A tryptophan on one of the target's helices, flanked by methionine, isoleucine and leucine, was the most distinctive residue of this site. The target was a methylated-DNA-[protein]-cysteine S-methyltransferase DNA binding domain-containing protein from the bacterial candidate phyla, and the binder was a helical miniprotein of 66 residues.

Target sequence: MNFYAQVYKITKKIPPGKVSTYGQIASLISSPRAAIMVGWALHLTKPQDKVPWQRVINSKGMISTTCLDHPKEQQAFLLRQEKVKVNEIDGNYFIDLTKYLWWPRA

Starting binder: MSSSEDEYMIEIMDVMLELLERYGMDALRSFIESLGRENREFAAKFEALMEELQDEQREYERRNNQ

Here is the predicted structure of the unmutated complex.
Amino acid sequence: MNFYAQVYKITKKIPPGKVSTYGQIASLISSPRAAIMVGWALHLTKPQDKVPWQRVINSKGMISTTCLDHPKEQQAFLLRQEKVKVNEIDGNYFIDLTKYLWWPRA
Amino acid sequence: MSSSEDEYMIEIMDVMLELLERYGMDALRSFIESLGRENREFAAKFEALMEELQDEQREYERRNNQ
């Protein structure tokens, strides 16, 4: 299974109402240095892939400002539909990782 | 009838992952700059992503002895 397929498989396991980070996903697929490549794989998602890309944010708890194919307003909207509290500060969107970070080792 | 774009992107990703894991961020950055000669928008998007996420990579390496 190639790297990008592994990213999608793990991302699909994130429960609704929870989030993960690019670095956490990289660690889960045994490529812990590859957070950047995780971000790139999610950038390439298409709607038919049904990957819940909205559930992946950066380690600062912020919706990525660099993934332009998925508008950050859309990501915030989708997360709010999942009952995730998304705060907006100066046009950036933040999620409290202490509350919403997924813990897959259960 | 297969999509050559999908195959190209998979091959590029494998090269980028190998460069990053074996030679580090500087090698990956150099490869992206080389690709930028053919597609400036692609390279610029990837470079911006590298800057945003490089702190996550450093943080992980500090915690996991690498």
């Amino acid at each position: 299974m190639n790297f990008y397929a592994q990213v999608y498989k793990i991302t699909k396991k994130i429960p609704p109402g929870k989030v993960s980070t690019y670095g956490q996903i990289a660690s889960l697929i045994s490529s812990p240095r590859a957070a950047i490549m995780v971000g790139w794989a999610l950038h390439l998602t298409k709607p038919q892939d049904k990957v819940p890309w909205q559930r992946v944010i950066n380690s600062k708890g912020m919706i990525s400002t660099t993934c332009l194919d998925h508008p950050k307003e859309q990501q915030a909207f989708l997360l709010r539909q999942e009952k995730v509290k998304v705060n907006e500060i100066d046009g950036n969107y933040f999620i409290d990782l202490t509350k919403y970070l997924w813990w897959p080792r259960a | 009838m297969s999509s050559s774009e999908d195959e190209y992107m998979i091959e590029i990703m494998d090269v980028m992952l190998e460069l990053l894991e074996r030679y580090g961020m500087d090698a990956l950055r150099s490869f992206i700059e080389s690709l930028g000669r053919e597609n400036r928008e692609f390279a610029a998007k990837f470079e911006a992503l590298m800057e945003e996420l490089q702190d996550e990579q450093r943080e992980y390496e500090r915690r996991n002895n690498q």

All the structures and binding verdicts here were computed, and none was measured. Each design made replacements in the binder and was compared with the baseline, the best version up to that point.

## Design 1

We begin with M16L+E52S. In helix 1, M16 had rested against target M37; in helix 3, E52 had hydrogen-bonded to target N58, S64 and T66. Predicted affinity was essentially unchanged. Leucine kept the M37 contact, while serine touched only S64, suggesting that the glutamate's hydrogen bonds were dispensable at this stage.

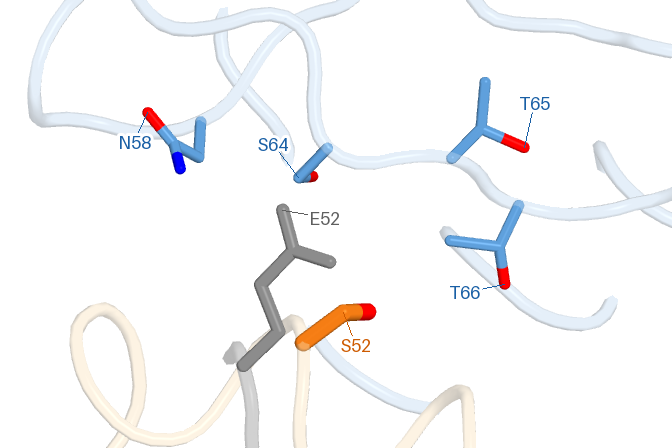
E52S beside target N58, S64, T65 and T66, with the old side chain gray, the new one orange and the target blue. Here and below, any dashes link polar atoms that lie close in one sampled model; the text goes by what most predictions agree on, which may be fewer bonds.

## Design 2

L17I+Q66N changed a helix 1 leucine lying against target F3 and a terminal glutamine with no lasting target contact. The pair scored level with the baseline. Isoleucine retained F3 and also reached target M37, a conservative hydrophobic exchange, while N66 stayed clear of the interface.

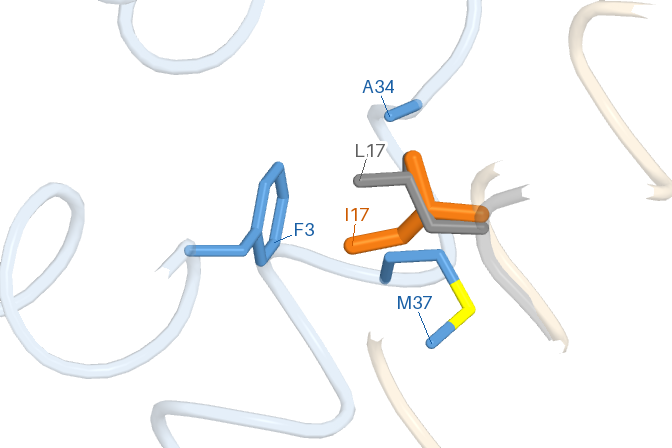
L17I with target F3, A34 and M37.

## Design 3

E52T alone tested the glutamate bonded to the target's N58, S64 and T66. It was expected to leave affinity about where it was. Threonine merely leaned on S64, so the starting interface apparently could spare those bonds.

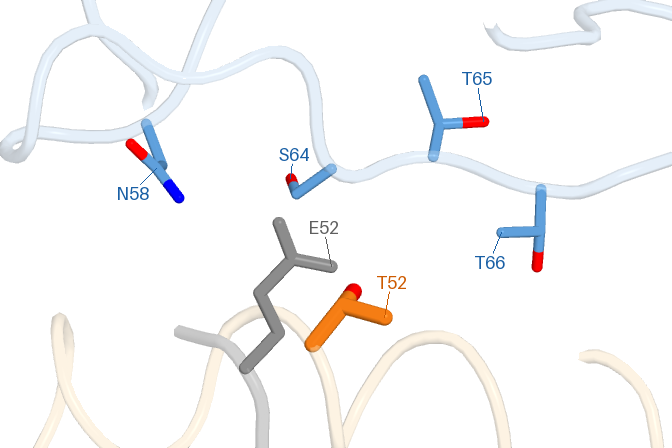
E52T near target N58, S64, T65 and T66.

## Design 4

E52L+E59D replaced the same glutamate and another, in helix 4, that grazed target S59. The score hardly moved. L52 touched target S64 and D59 had no steady partner. A hydrophobic side chain at 52 seemed to serve as well as a small polar one, and the starting binder remained the baseline.

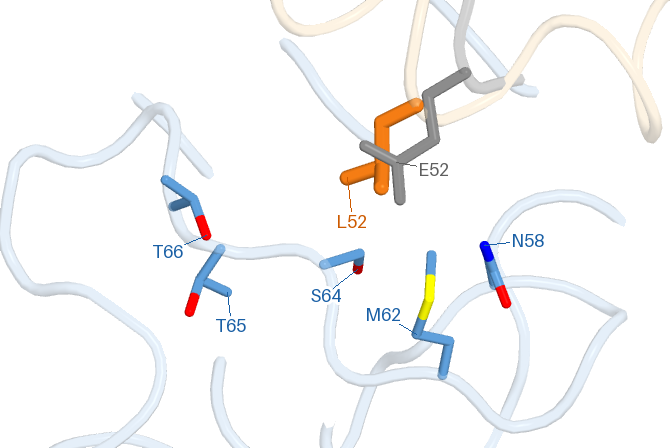
E52L among target N58, M62, S64, T65 and T66.

## Design 5

In L20R+E56S, the helix 1 leucine had brushed target R33, A34 and M37. E56, in helix 4, had lain against target Y22, N58 and S59 and bonded to the backbone of G23 and S59. Predicted affinity was lower, and the binder could not be placed reliably. Arginine may have been repelled by R33, or serine may have been too short for the backbone bonds.

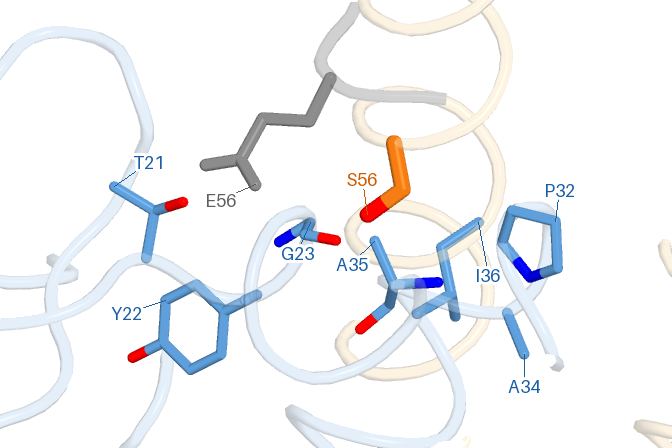
E56S, overlaid on the earlier pose, with target Y22, G23, A35 and I36.

## Design 6

L17Y+L53F put aromatic rings in place of leucines touching target F3 and, from helix 3, target Y22 and I36. The design was neither superior nor inferior by the score. Y17 added target A34 and a hydrogen bond to S31, and F53 added target G39. Both sites apparently had room for a ring, without a net reward.

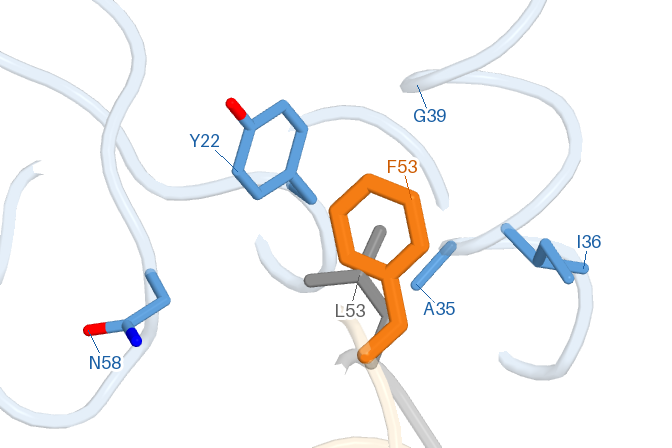
L53F against target Y22, A35, I36 and G39.

## Design 7

D6R reversed the charge of a helix 1 aspartate that had formed a salt bridge with target K46. It was expected to enhance affinity and became the baseline. Arginine paired with target D49 and hydrogen-bonded to Y4 and the L44 backbone, while binder D14 gained a bond to the target's F3 backbone. The longer side chain's reach probably outweighed having the like charge of K46 nearby.

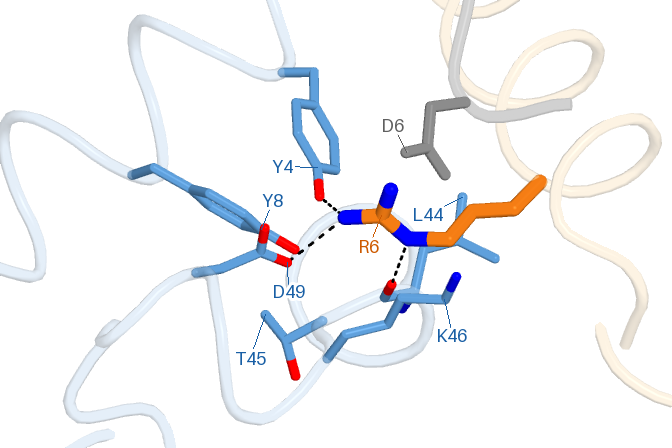
D6R, with the old binder overlaid on the new pose, near target Y4, L44, K46 and D49.

## Design 8

Next came L28R+E56K. L28, in helix 2, had only skimmed target M37, and E56 now rested on target N58. The design scored far below the baseline and had no dependable pose. Arginine may have disrupted hydrophobic packing, or lysine may have been unwelcome near target K60.

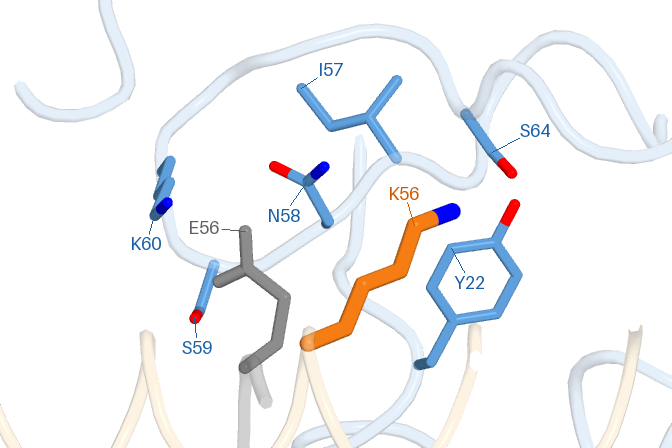
E56K, overlaid on the earlier pose, with target Y22, N58, S59 and K60.

## Design 9

E21Q+E52T removed two negative charges. E21, in helix 1, had lightly touched target S31 and A34, while E52 bonded to the target's loop from S64 to T66. Predicted affinity fell. Q21 hydrogen-bonded to S31, but T52 only touched T65, and binder D14 lost its backbone partner. Since E52T had been neutral earlier, either E21Q was costly or E52 mattered more in this baseline.

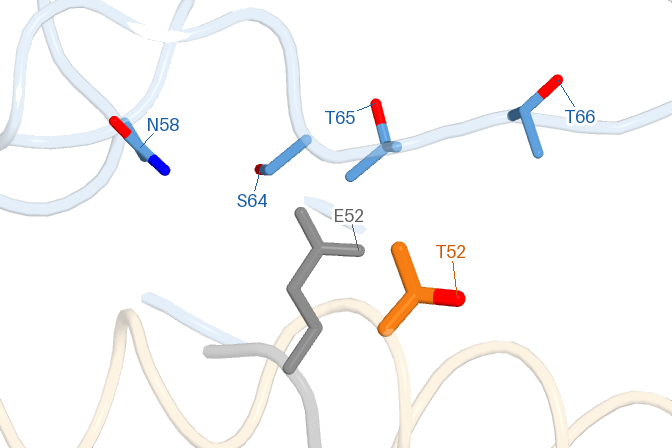
E52T alongside target N58, S64, T65 and T66.

## Design 10

M9N+E56D replaced a helix 1 methionine at the fringe of target W40 and L44, and the glutamate on target N58. Predicted affinity held steady. N9 lay against L44, and D56 hydrogen-bonded to target S59, although binder R6 and D14 lost their bonds to the target backbone. Unlike serine and lysine, aspartate preserved the negative charge at 56, which may explain why it was tolerated.

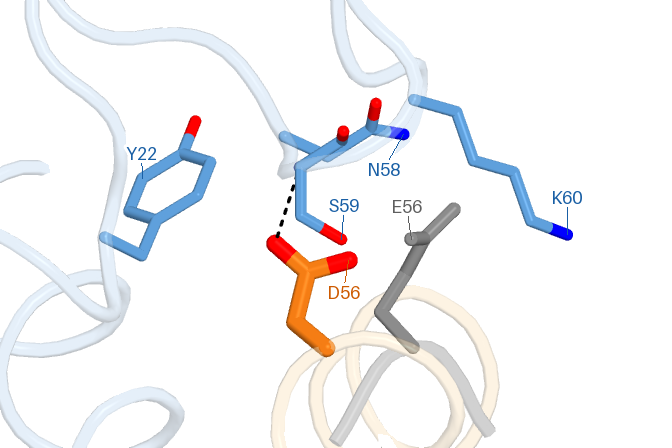
E56D with target Y22, N58, S59 and K60.

## Design 11

M25A+E61K altered a helix 2 methionine resting on target I36 and a helix 4 glutamate salt-bridged to target R33. This was inferior by the score, with no convincing bound arrangement. Lost hydrophobic bulk and a positive charge facing R33 were both plausible causes.

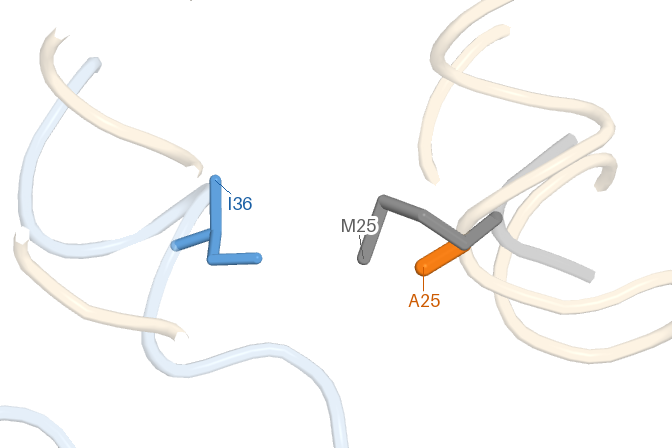
M25A next to target I36.

## Design 12

In K45M+Q54G, the helix 3 lysine had lain on target W40, and the loop glutamine had just reached target I36. Predicted affinity was higher, making this the baseline. M45 spread across target W40, H43 and L44, and binder M9 and M16 also engaged W40. An uncharged, flexible side chain probably suited that largely nonpolar surface, although G54, without steady contacts, could have helped by relaxing the loop.

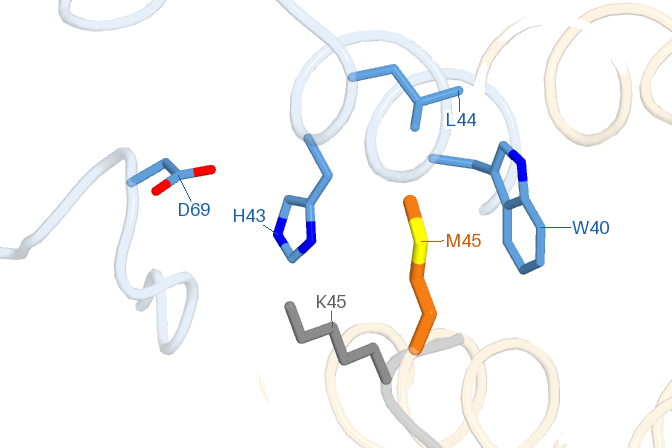
K45M with target W40, H43, L44 and D69.

## Design 13

V15S+L17V changed two helix 1 residues: V15 had no regular target partner, and L17 touched target F3. The pair scored above the baseline and took its place. V17 met target F3 and M37, and binder D14 and E21 settled against target N2 and S31, while S15 made no steady contact. A compact valine may have seated the helix better, but isoleucine had also reached M37 without benefit, so the contacts did not fully explain the gain.

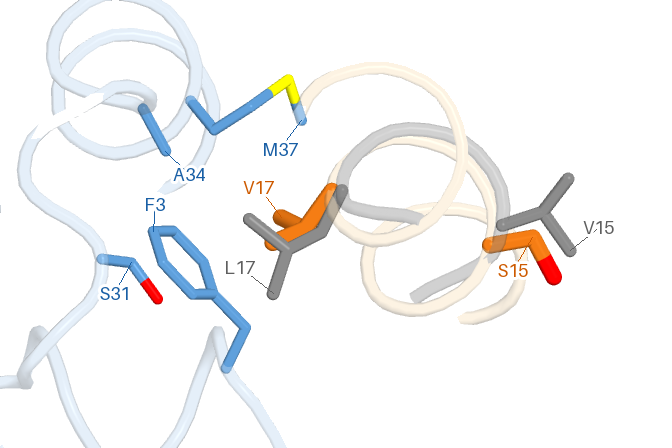
L17V+V15S near target F3, S31, A34 and M37.

## Design 14

L20I+F42V replaced the leucine on target R33 and A34 and a helix 3 phenylalanine on target W40. The combination was expected to enhance affinity and was carried forward. I20 kept both partners and added a backbone hydrogen bond with R33. V42 nearly left W40, but binder I12 now contacted it. Removing the ring may have made room for helix 1, though neither replacement was tested alone.

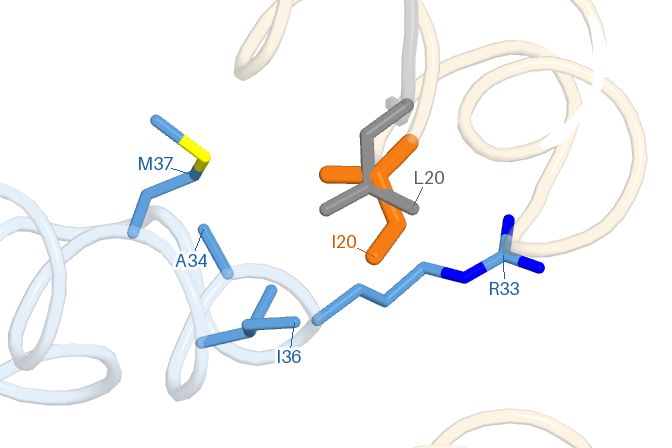
L20I beside target R33, A34, I36 and M37.

## Design 15

V17A+L49S shortened two hydrophobic side chains. V17 had touched target F3, A34 and M37, and L49, in helix 3, had covered target I36, G39, W40 and H43. Predicted affinity was much lower. Alanine retained only F3, and serine offered just a hydrogen bond to H43, probably a poor exchange for the lost nonpolar packing.

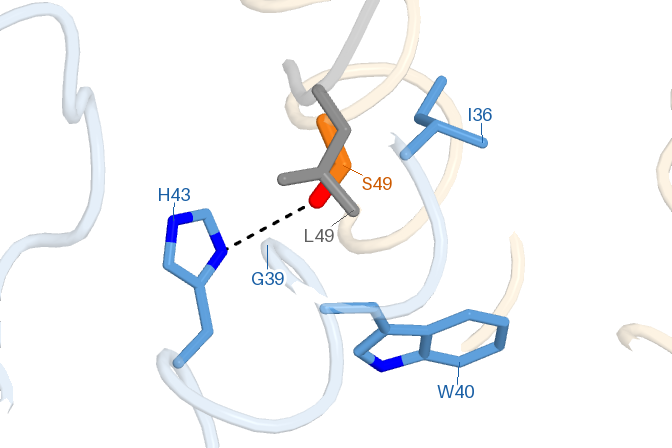
L49S with target I36, G39, W40 and H43.

## Design 16

L49S+E52T changed that same leucine and the glutamate, which by now bonded to target H43, S64 and T66. The result was far inferior by the score. S49 touched and hydrogen-bonded to target W40 but gave up its other partners, and T52 scarcely reached S64 and T66. Neither short side chain seemed able to span its predecessor's site.

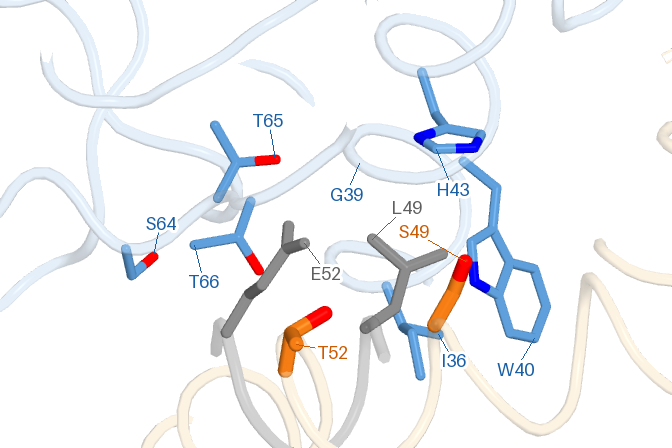
E52T+L49S among target I36, G39, W40, H43, S64, T65 and T66.

## Design 17

I10L+V17A replaced a helix 1 isoleucine on target Y4 and the valine contacting target F3, A34 and M37. The design scored below the baseline. L10 added target L44, but A17 lost A34, and binder R6 lost its bond to Y4. Binder E21 also let go of the A34 backbone, as in design 15, hinting that alanine was too small to position the helix.

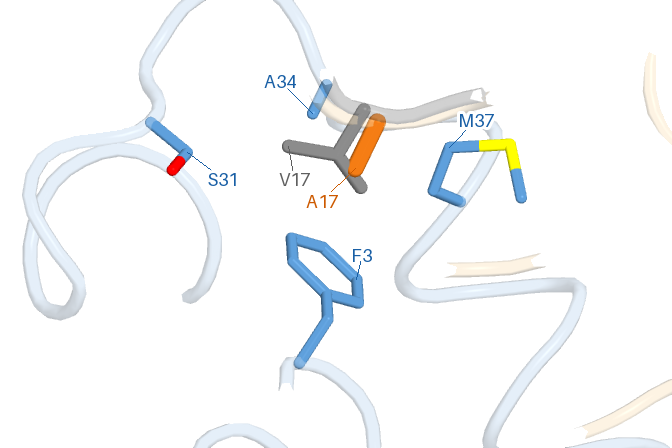
V17A near target F3, S31, A34 and M37.

## Design 18

V17A+E52T combined replacements at the valine beside target F3, A34 and M37 and the glutamate bonded to target H43, S64 and T66. It was expected to reduce affinity sharply. A17 kept only F3, and T52 only S64. The recurring losses suggested that positions 17, 49 and 52 all mattered in this baseline, although none was changed singly in it.

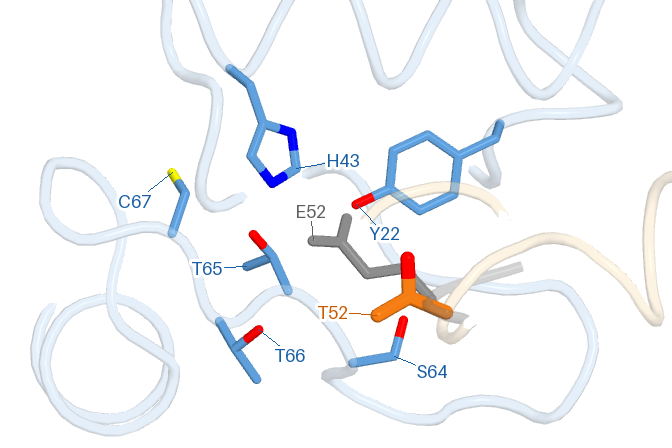
E52T with target Y22, H43, S64, T65, T66 and C67.

## What the target wanted

The best overall was design 14, carrying D6R+V15S+L17V+L20I+F42V+K45M+Q54G. It scored far above the starting binder and had a confidently predicted interface.

Final binder: MSSSEREYMIEIMDSMVELIERYGMDALRSFIESLGRENREVAAMFEALMEELGDEQREYERRNNQ

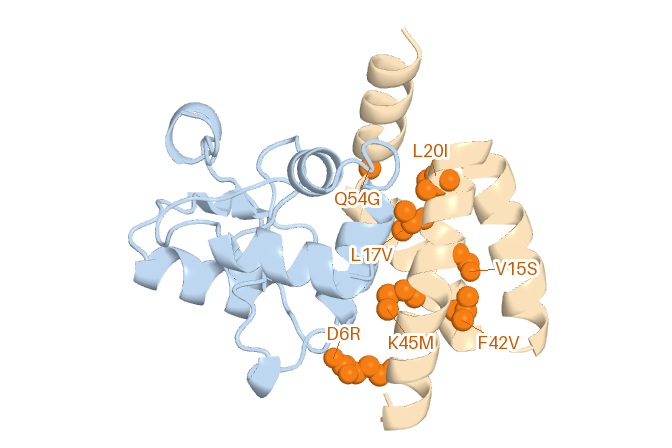
The final complex, with the target pale blue, the binder pale orange and the changed side chains as orange spheres.

The predictions favored a hydrophobic center, with binder M9, I12, M13, M16, I32, M45 and L49 surrounding target W40. Binder M25, F46, M50 and L53 covered target I36, while the branched V17 and I20 fitted along target F3, R33, A34 and M37.

At the edges, they favored arginine at binder position 6, reaching target Y4 and D49, the one gain traced to a single replacement. They also supported keeping an acidic residue at 56, near target S59, and glutamate at 52, which was dispensable at first but later bridged target H43 and T66.

The changes to avoid, all inferred from paired replacements, were alanine at binder positions 17 or 25, serine at 49 or 56, loss of the charge at 21, and positive charges at 20, 28, 56 or 61.